The target is an EF hand domain-containing protein from Hexamita inflata, and the sequence used here may be just one domain of it.

Target sequence: MNKVQMIRNEIYTDAFNSIDLNKSNGISRDQISVYLNRVLKNIDVDIEQAMGILDVMNIASDAKINVNQFLQFMYIFENAELEQVSSICFYLSDTNFSGKIDKNELRGMFVKLNIPADDEDVIEIVNNLGELELDYEQFTEFISTLVD

The starting design is a helical minibinder of 64 residues: MPSKLRQNKRFLRSRLFRRIRRAFLRQLLIIAYRRYVRYRDSMSPERRERYLAFIEKLIRRLAE

The two are predicted to dock like this:
Amino acid sequence: MNKVQMIRNEIYTDAFNSIDLNKSNGISRDQISVYLNRVLKNIDVDIEQAMGILDVMNIASDAKINVNQFLQFMYIFENAELEQVSSICFYLSDTNFSGKIDKNELRGMFVKLNIPADDEDVIEIVNNLGELELDYEQFTEFISTLVD
Amino acid sequence: MPSKLRQNKRFLRSRLFRRIRRAFLRQLLIIAYRRYVRYRDSMSPERRERYLAFIEKLIRRLAE
């Protein structure tokens, strides 16, 4: 993770802590919506489309969101092209915020997307990718291969 | 530059790849369709068209 992303994660951790007043490590979707409307009220941003990221993260509508999920949400919101499902999937899969997806993160993506694949299936796919990690361009090519 | 996956024709024909591909395409379609329906009013006409083209492509691939 680079220094810019470390600073952003510190900012968003502070924001999470300001929302999580009871220190439960859990905030609601409504609290996230209030936060985004407050910090973006003078910016022409589709907050409803942004809140849809939580659906892609497979977080139930009544579930509390912990700080790691909030950091992931902000990472996707900040970096992804929200009208492109492949872009959202890339930043969803990059759970260590490095700008690259490793083998474990790819497996995690399959789980998050409810794609049935056991460990041997994932290992076979990764071996045939020929890459240790995928950056955004390489991931986009992987998705293109699936869709073509 | 094409990925190594795209050049691996034997794996691309494998039962494993086809099964994973079909499952992944189904999930992409579900996500894309849900997002389009919920947020289309906030999309530009150009963005709607690209979204619908992507959804249509996914539907075609799943029908094959």

The site is mostly helical. It includes the target's nonpolar Val56, Val85, Leu113, Ile115, Ile125, Leu146 and Val147, along with its acidic Glu48, Asp55, Glu83, Asp121 and Asp148. Every structure here is computed, and every effect on binding comes from how a structure prediction model rates the interface, not from measurement.

Each trial makes a mutation in the binder and is compared with the reference, the best design up to that point, which at first is the starting design.

What happens with F11L, in the binder's first helix, where Phe11 rests against the target's Glu124, Ile125 and Asn128? Predicted affinity falls, and the model cannot place the variant reliably. Leucine is still hydrophobic, but it probably cannot cover this patch as a broad, flat ring does.

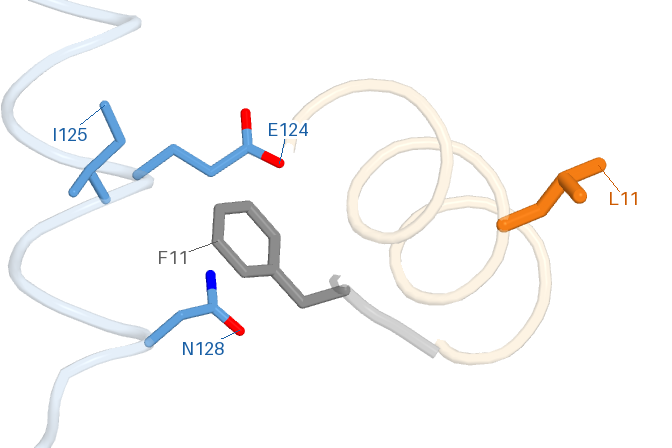
Close-up of F11L with the target's Glu124, Ile125 and Asn128 in blue, the old side chain in gray and the new one in orange. Only one of the repeated predictions is pictured each time, with dashes for its possible hydrogen bonds; the text counts only contacts that most of the models share.

How does D41E fare, given that Asp41, in the second helix, has no lasting contact with the target? Predicted binding is essentially unchanged, and the mutation is not kept. Glu41 also stays clear of the target, while the binder's Tyr39 adds a hydrogen bond to the backbone of target Gln49. Lengthening an acid outside the interface seems to matter little.

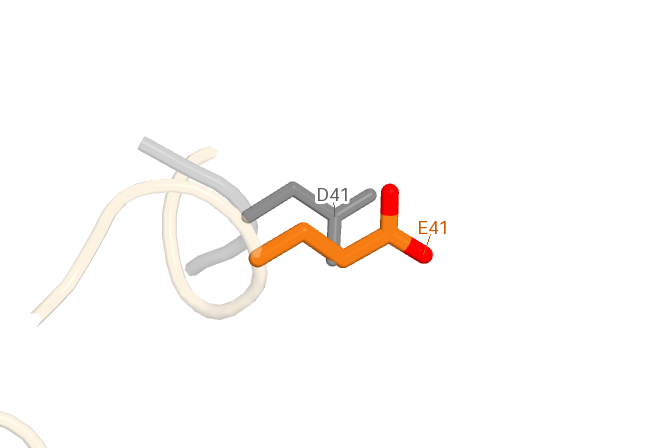
Close-up of D41E, with no target residue near enough to draw.

What does Q27G do in the second helix, where Gln27 lies against the target's Leu113? It is predicted to impair binding. No dependable bound arrangement emerges. Glycine removes the side chain that met Leu113 and also tends to destabilize helices, and either could explain the loss.

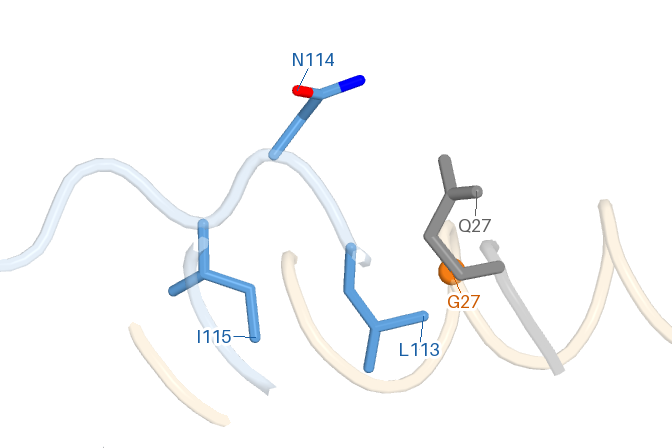
Close-up of Q27G with the target's Leu113, Asn114 and Ile115.

In the third helix, Arg47 touches the target's Glu83 and forms a salt bridge with it, so what follows from R47Q? The variant ranks about level with the reference, which stays in place. Gln47 still touches Glu83, and the binder's Arg50, a helical turn away, takes up the salt bridge. That substitute may be why the charge at position 47 can be spared.

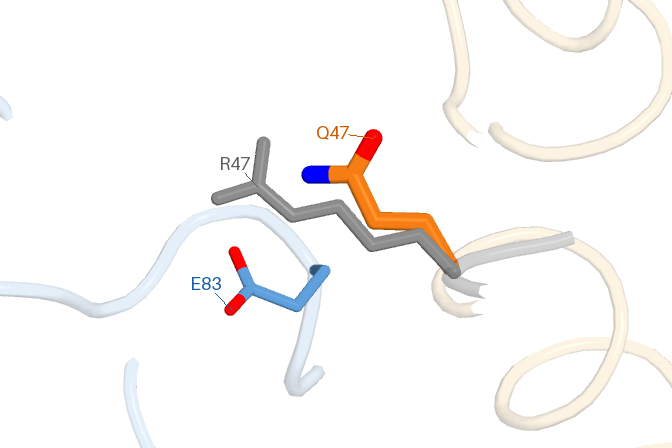
Close-up of R47Q with the target's Glu83.

What is the effect of R38H, which replaces a second-helix arginine paired with the target's Asp55? The predicted effect is neutral, so Arg38 is retained. His38 hydrogen-bonds to the backbone of target Glu48 and leans against Gly52. These contacts plausibly offset the missing salt bridge, though others shift along the helix too.

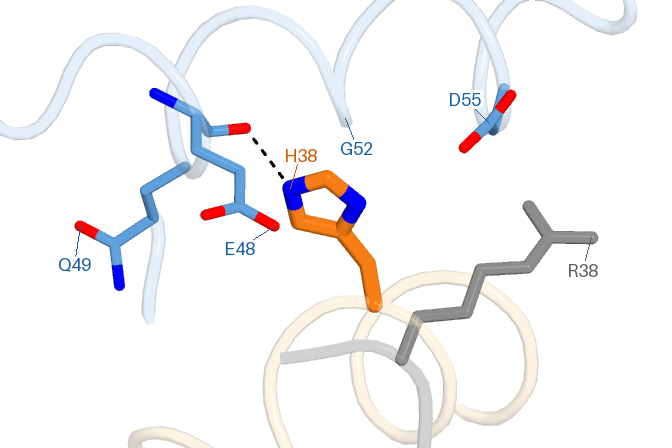
Close-up of R38H with the target's Glu48, Gln49, Gly52 and Asp55.

Phe24, in the second helix, sits among the target's Met109, Leu113, Ile115, Ile143 and Leu146; how does F24D compare? The result is a large predicted loss, and the binder's position becomes uncertain. Aspartate would leave much of this hydrophobic pocket empty and bring a charge into it, both of which are likely to be costly.

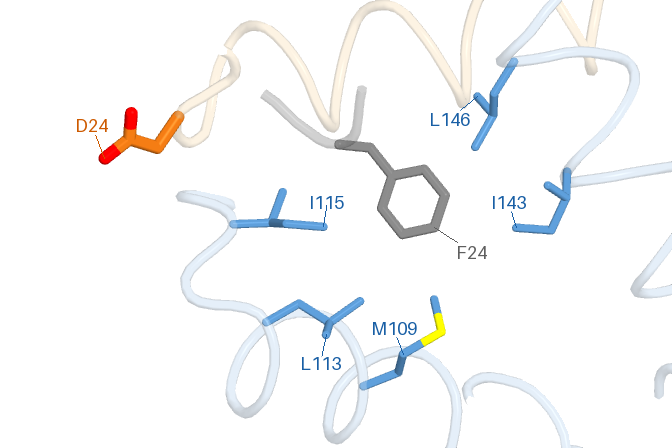
Close-up of F24D with the target's Met109, Leu113, Ile115, Ile143 and Leu146.

What comes of R50F in the third helix, where the reference's Arg50 makes no consistent target contact? Predicted affinity rises sharply, and this variant becomes the reference. Phe50 makes no consistent contact either. Elsewhere, the binder's Phe17 gains contact with target Phe142 and Thr145, and its Ser3 hydrogen-bonds to Glu141, while its Arg6 loses hydrogen bonds to Ser144 and Thr145. The mutation may act indirectly on how the binder folds or sits, but the contacts do not establish a cause.

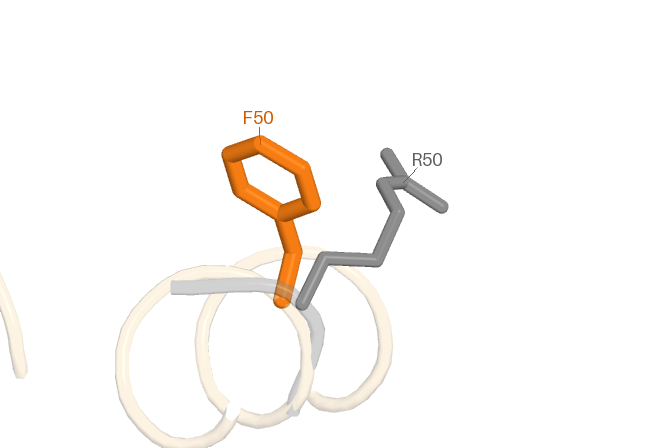
Close-up of R50F, with no target residue within drawing range.

How does the design respond to A23D, at a second-helix alanine that now touches the target's Ile115? It ranks far worse. Asp23 still meets Ile115, but the binder's Ile20 loses target Phe110, and its Phe17 loses Phe142 and Thr145. A larger, charged group beside a nonpolar residue probably disturbs the seating of the helix.

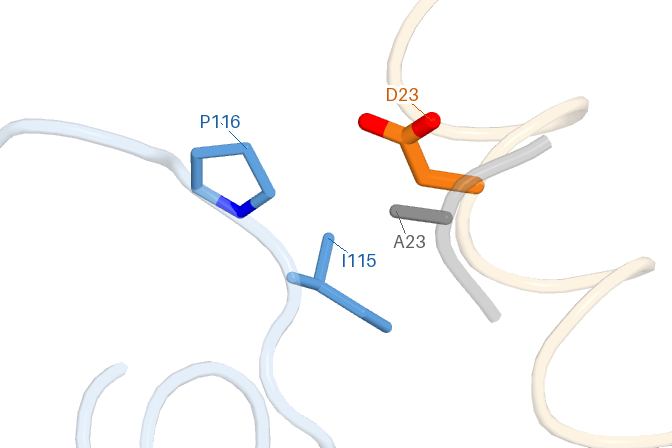
Close-up of A23D with the target's Ile115 and Pro116.

Tyr33, also in the second helix, does not regularly touch the target, so where does Y33S lead? The predicted effect is strongly negative. Ser33 is likewise out of contact, yet the binder's Phe17 again leaves target Phe142 and Thr145. Direct contacts offer no explanation; the tyrosine may support the binder's own fold.

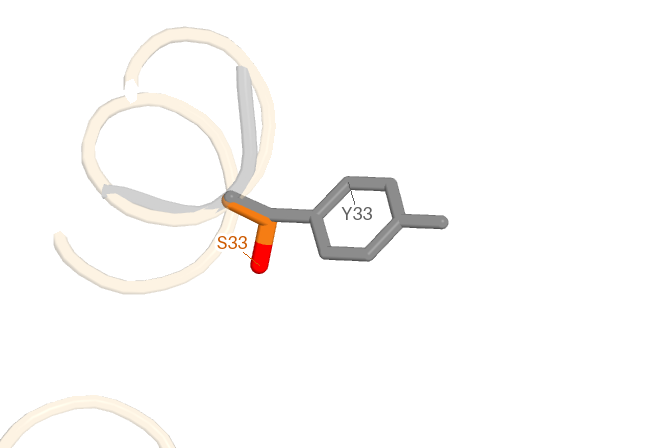
Close-up of Y33S, with no target residue close enough to appear.

What about A23I, which puts a nonpolar side chain where Ala23 meets the target's Ile115? Predicted affinity drops steeply, and the model finds no convincing placement. Since both a charged and a hydrophobic replacement fare badly, the likely common problem is room. Both also favor a helix less than alanine does.

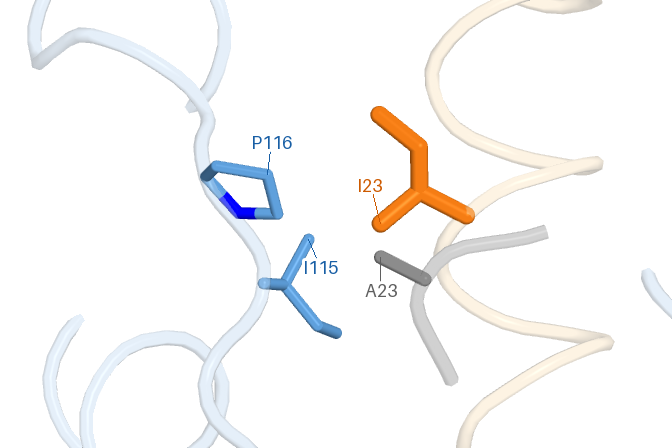
Close-up of A23I with the target's Ile115 and Pro116.

In the reference, Phe11 lies against the target's Ile125 and Asn128; what does F11T bring? It brings a large predicted loss, with no trustworthy model of the complex. Threonine is smaller and more polar than the leucine tried earlier, and the two results together suggest that this patch needs the ring's broad surface.

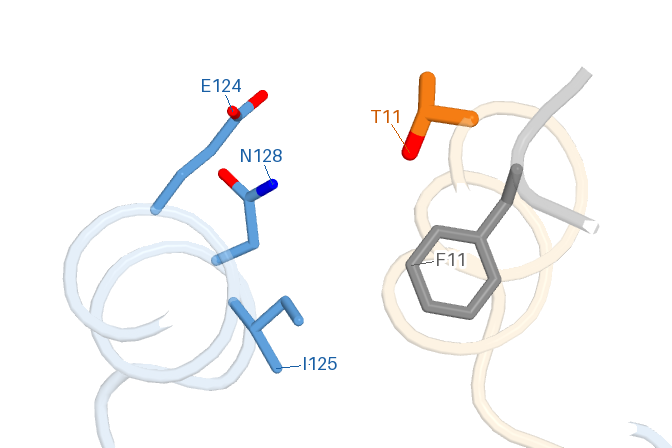
Close-up of F11T with the target's Glu124, Ile125 and Asn128.

How does R21L turn out, when Arg21 of the second helix touches the target's Leu146 and hydrogen-bonds to the backbone of Leu146 and Asp148? It is predicted to impair binding severely, and the docking is left in doubt. Leucine could offer nonpolar contact, but its side chain cannot donate hydrogen bonds. Arginine's reach to the backbone near the target's C-terminus is probably what is missed.

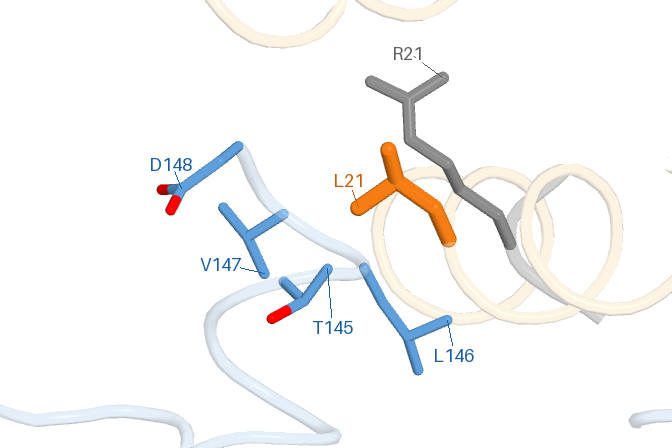
Close-up of R21L with the target's Thr145, Leu146, Val147 and Asp148.

Asn8, in the binder's N-terminal loop, hydrogen-bonds to the target's Asn128, so what is the outcome of N8A? The variant ranks much worse and cannot be positioned with confidence. Alanine lacks the amide that makes this bond, which may help pin an otherwise flexible loop to the target.

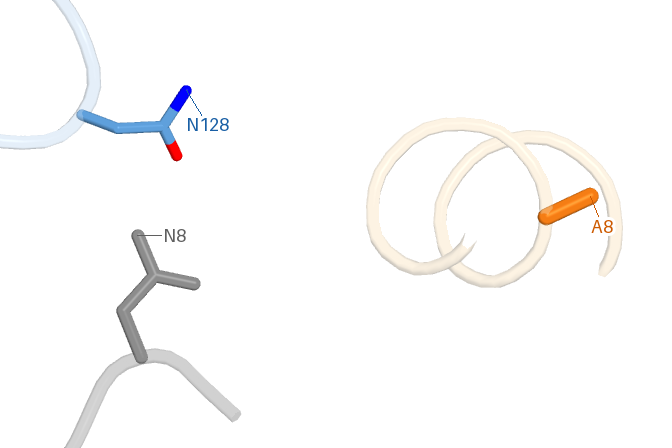
Close-up of N8A with the target's Asn128.

What happens with F24I, now that Phe24 contacts the target's Val85, Cys89, Leu113, Ile115, Ile143, Leu146 and Val147? Predicted affinity falls a long way, and the binding geometry is unresolved. Taken with F24D, this suggests that being hydrophobic is not enough. The pocket appears to need the size and shape of the aromatic ring.

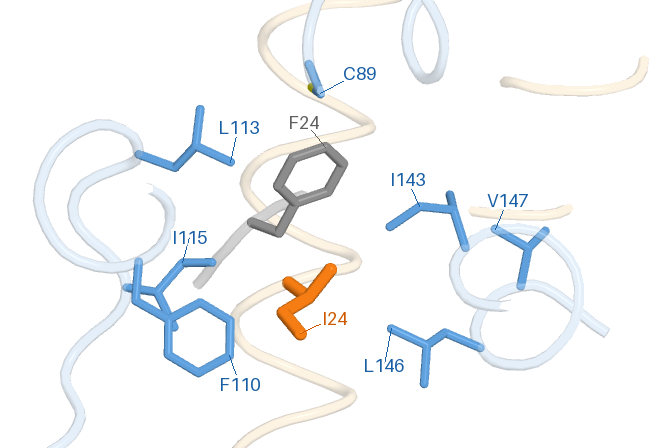
Close-up of F24I with the target's Cys89, Phe110, Leu113, Ile115, Ile143, Leu146 and Val147.

Leu58, in the third helix, touched the target's Val147 at the start but has no stable contact in the reference; how does L58V do? A large loss is predicted. Val58 only grazes Val147, and the binder's Ser3 and Phe17 lose the contacts they gained with R50F. The cause is unclear, although a shorter, beta-branched residue could weaken the helix or its fit within the binder.

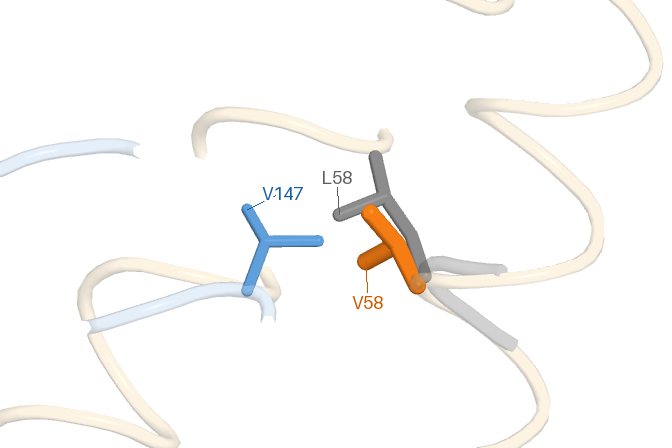
Close-up of L58V with the target's Val147.

What does Y39F do, taking the hydroxyl from a second-helix tyrosine that lies against the target's Glu48? The predicted effect is markedly negative. Phe39 touches Gln49 and Gly52 as well as Glu48, but the binder's Phe17 loses target Phe142 and Thr145, and its Ile20 loses Leu146. The hydroxyl may suit these polar surroundings, though it shows no hydrogen bond to the target in the reference, so the reason remains uncertain.

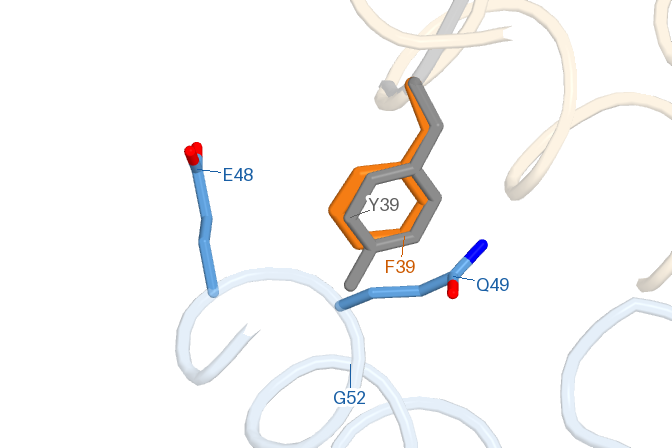
Close-up of Y39F with the target's Glu48, Gln49 and Gly52.

Arg35, in the second helix, lies against the target's Asp55 and forms a salt bridge with it, so what results from R35Y? The design ranks far worse. Tyr35 hydrogen-bonds to target Gln49 and touches Val56, while the binder's Ser3 and Phe17 lose contacts at the other end of the site. The new interactions apparently do not replace a positive charge beside Asp55.

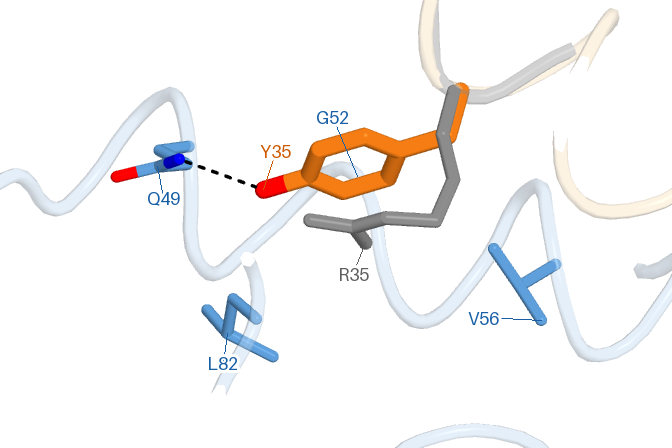
Close-up of R35Y with the target's Gln49, Gly52, Val56 and Leu82.

How does L28W fare in the second helix, where Leu28 touches the target's Val85? It gives a predicted gain and becomes the reference, with R50F still in place. Trp28 keeps Val85 and also reaches Val56 and Cys89, so its larger ring probably fills hydrophobic space that leucine left open. The binder's Tyr39 adds contact with target Met51, and its Arg38 hydrogen-bonds to Ser61. Its Phe17 loses Phe142, which suggests that this contact alone does not decide the outcomes.

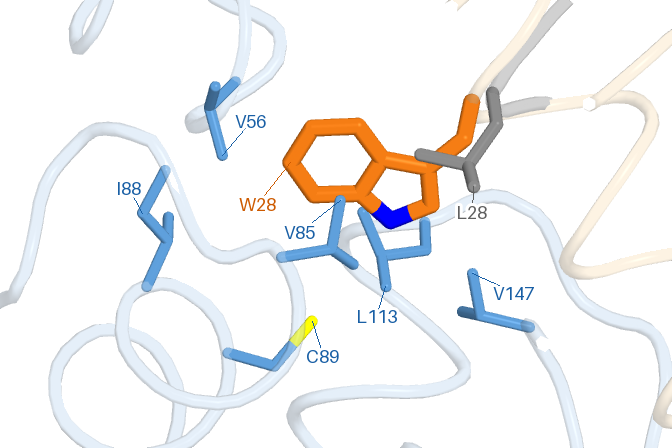
Close-up of L28W with the target's Val56, Val85, Ile88, Cys89, Leu113 and Val147.

What does D41E do in this reference, where Asp41 still has no regular partner on the target? Predicted affinity holds about steady, and Asp41 stays. Glu41 finds no partner either, and contacts elsewhere change little. In both backgrounds, the position seems indifferent to which acid it carries.

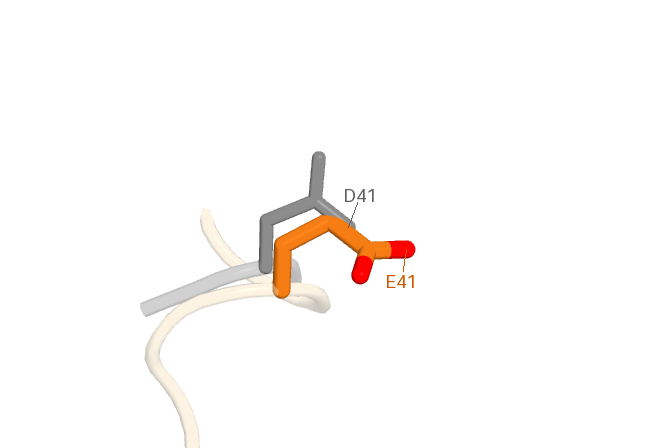
Close-up of D41E, with no target residue near enough to be shown.

The best design overall carries R50F and L28W. It ranks far better than the starting design, and its interface is predicted with confidence.

Final sequence: MPSKLRQNKRFLRSRLFRRIRRAFLRQWLIIAYRRYVRYRDSMSPERREFYLAFIEKLIRRLAE

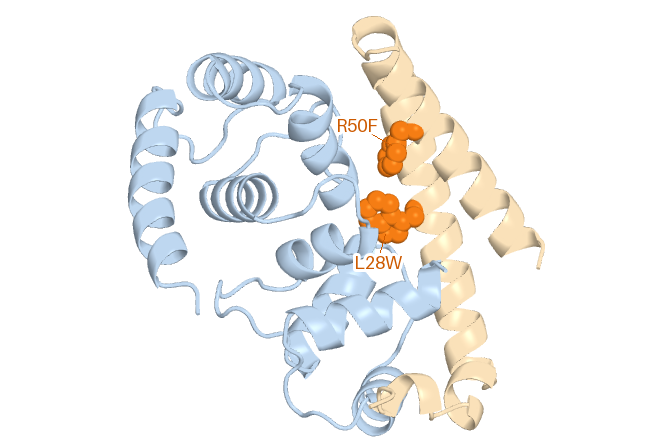
The whole final complex, with the target in pale blue, the binder in pale orange and the side chains that differ from the start as orange spheres.

For this target, the predictions favor a binder whose second helix sets large aromatic side chains into the hydrophobic center of the site. Phe24 occupies the pocket lined by the target's Leu113, Ile115, Ile143 and Leu146, and Trp28 spans Val56, Val85 and Cys89. Beside them, position 23 does best as a small alanine against target Ile115, and position 27 does better with glutamine than glycine, touching Leu113 and hydrogen-bonding to Asn114 in the final model.

Around that center, they favor Phe11 over the target's Ile125 and Asn128, the amide of Asn8 at Asn128, and Arg21 reaching the backbone of Leu146. At the other end, they prefer Arg35 beside target Asp55 and Tyr39 beside Glu48. Phe50, which touches target Glu83 in the final model, is strongly favored, and Tyr33 and Leu58 are worth keeping, though all three may act through the binder's own structure. Positions 38, 41 and 47 tolerate the replacements tried.

The changes to avoid, by these predictions, are shrinking the aromatic anchors, putting charge into the hydrophobic pocket, crowding position 23 and removing the polar groups at positions 8, 21, 35 and 39. Nor should a residue be assumed free to change just because it does not touch the target.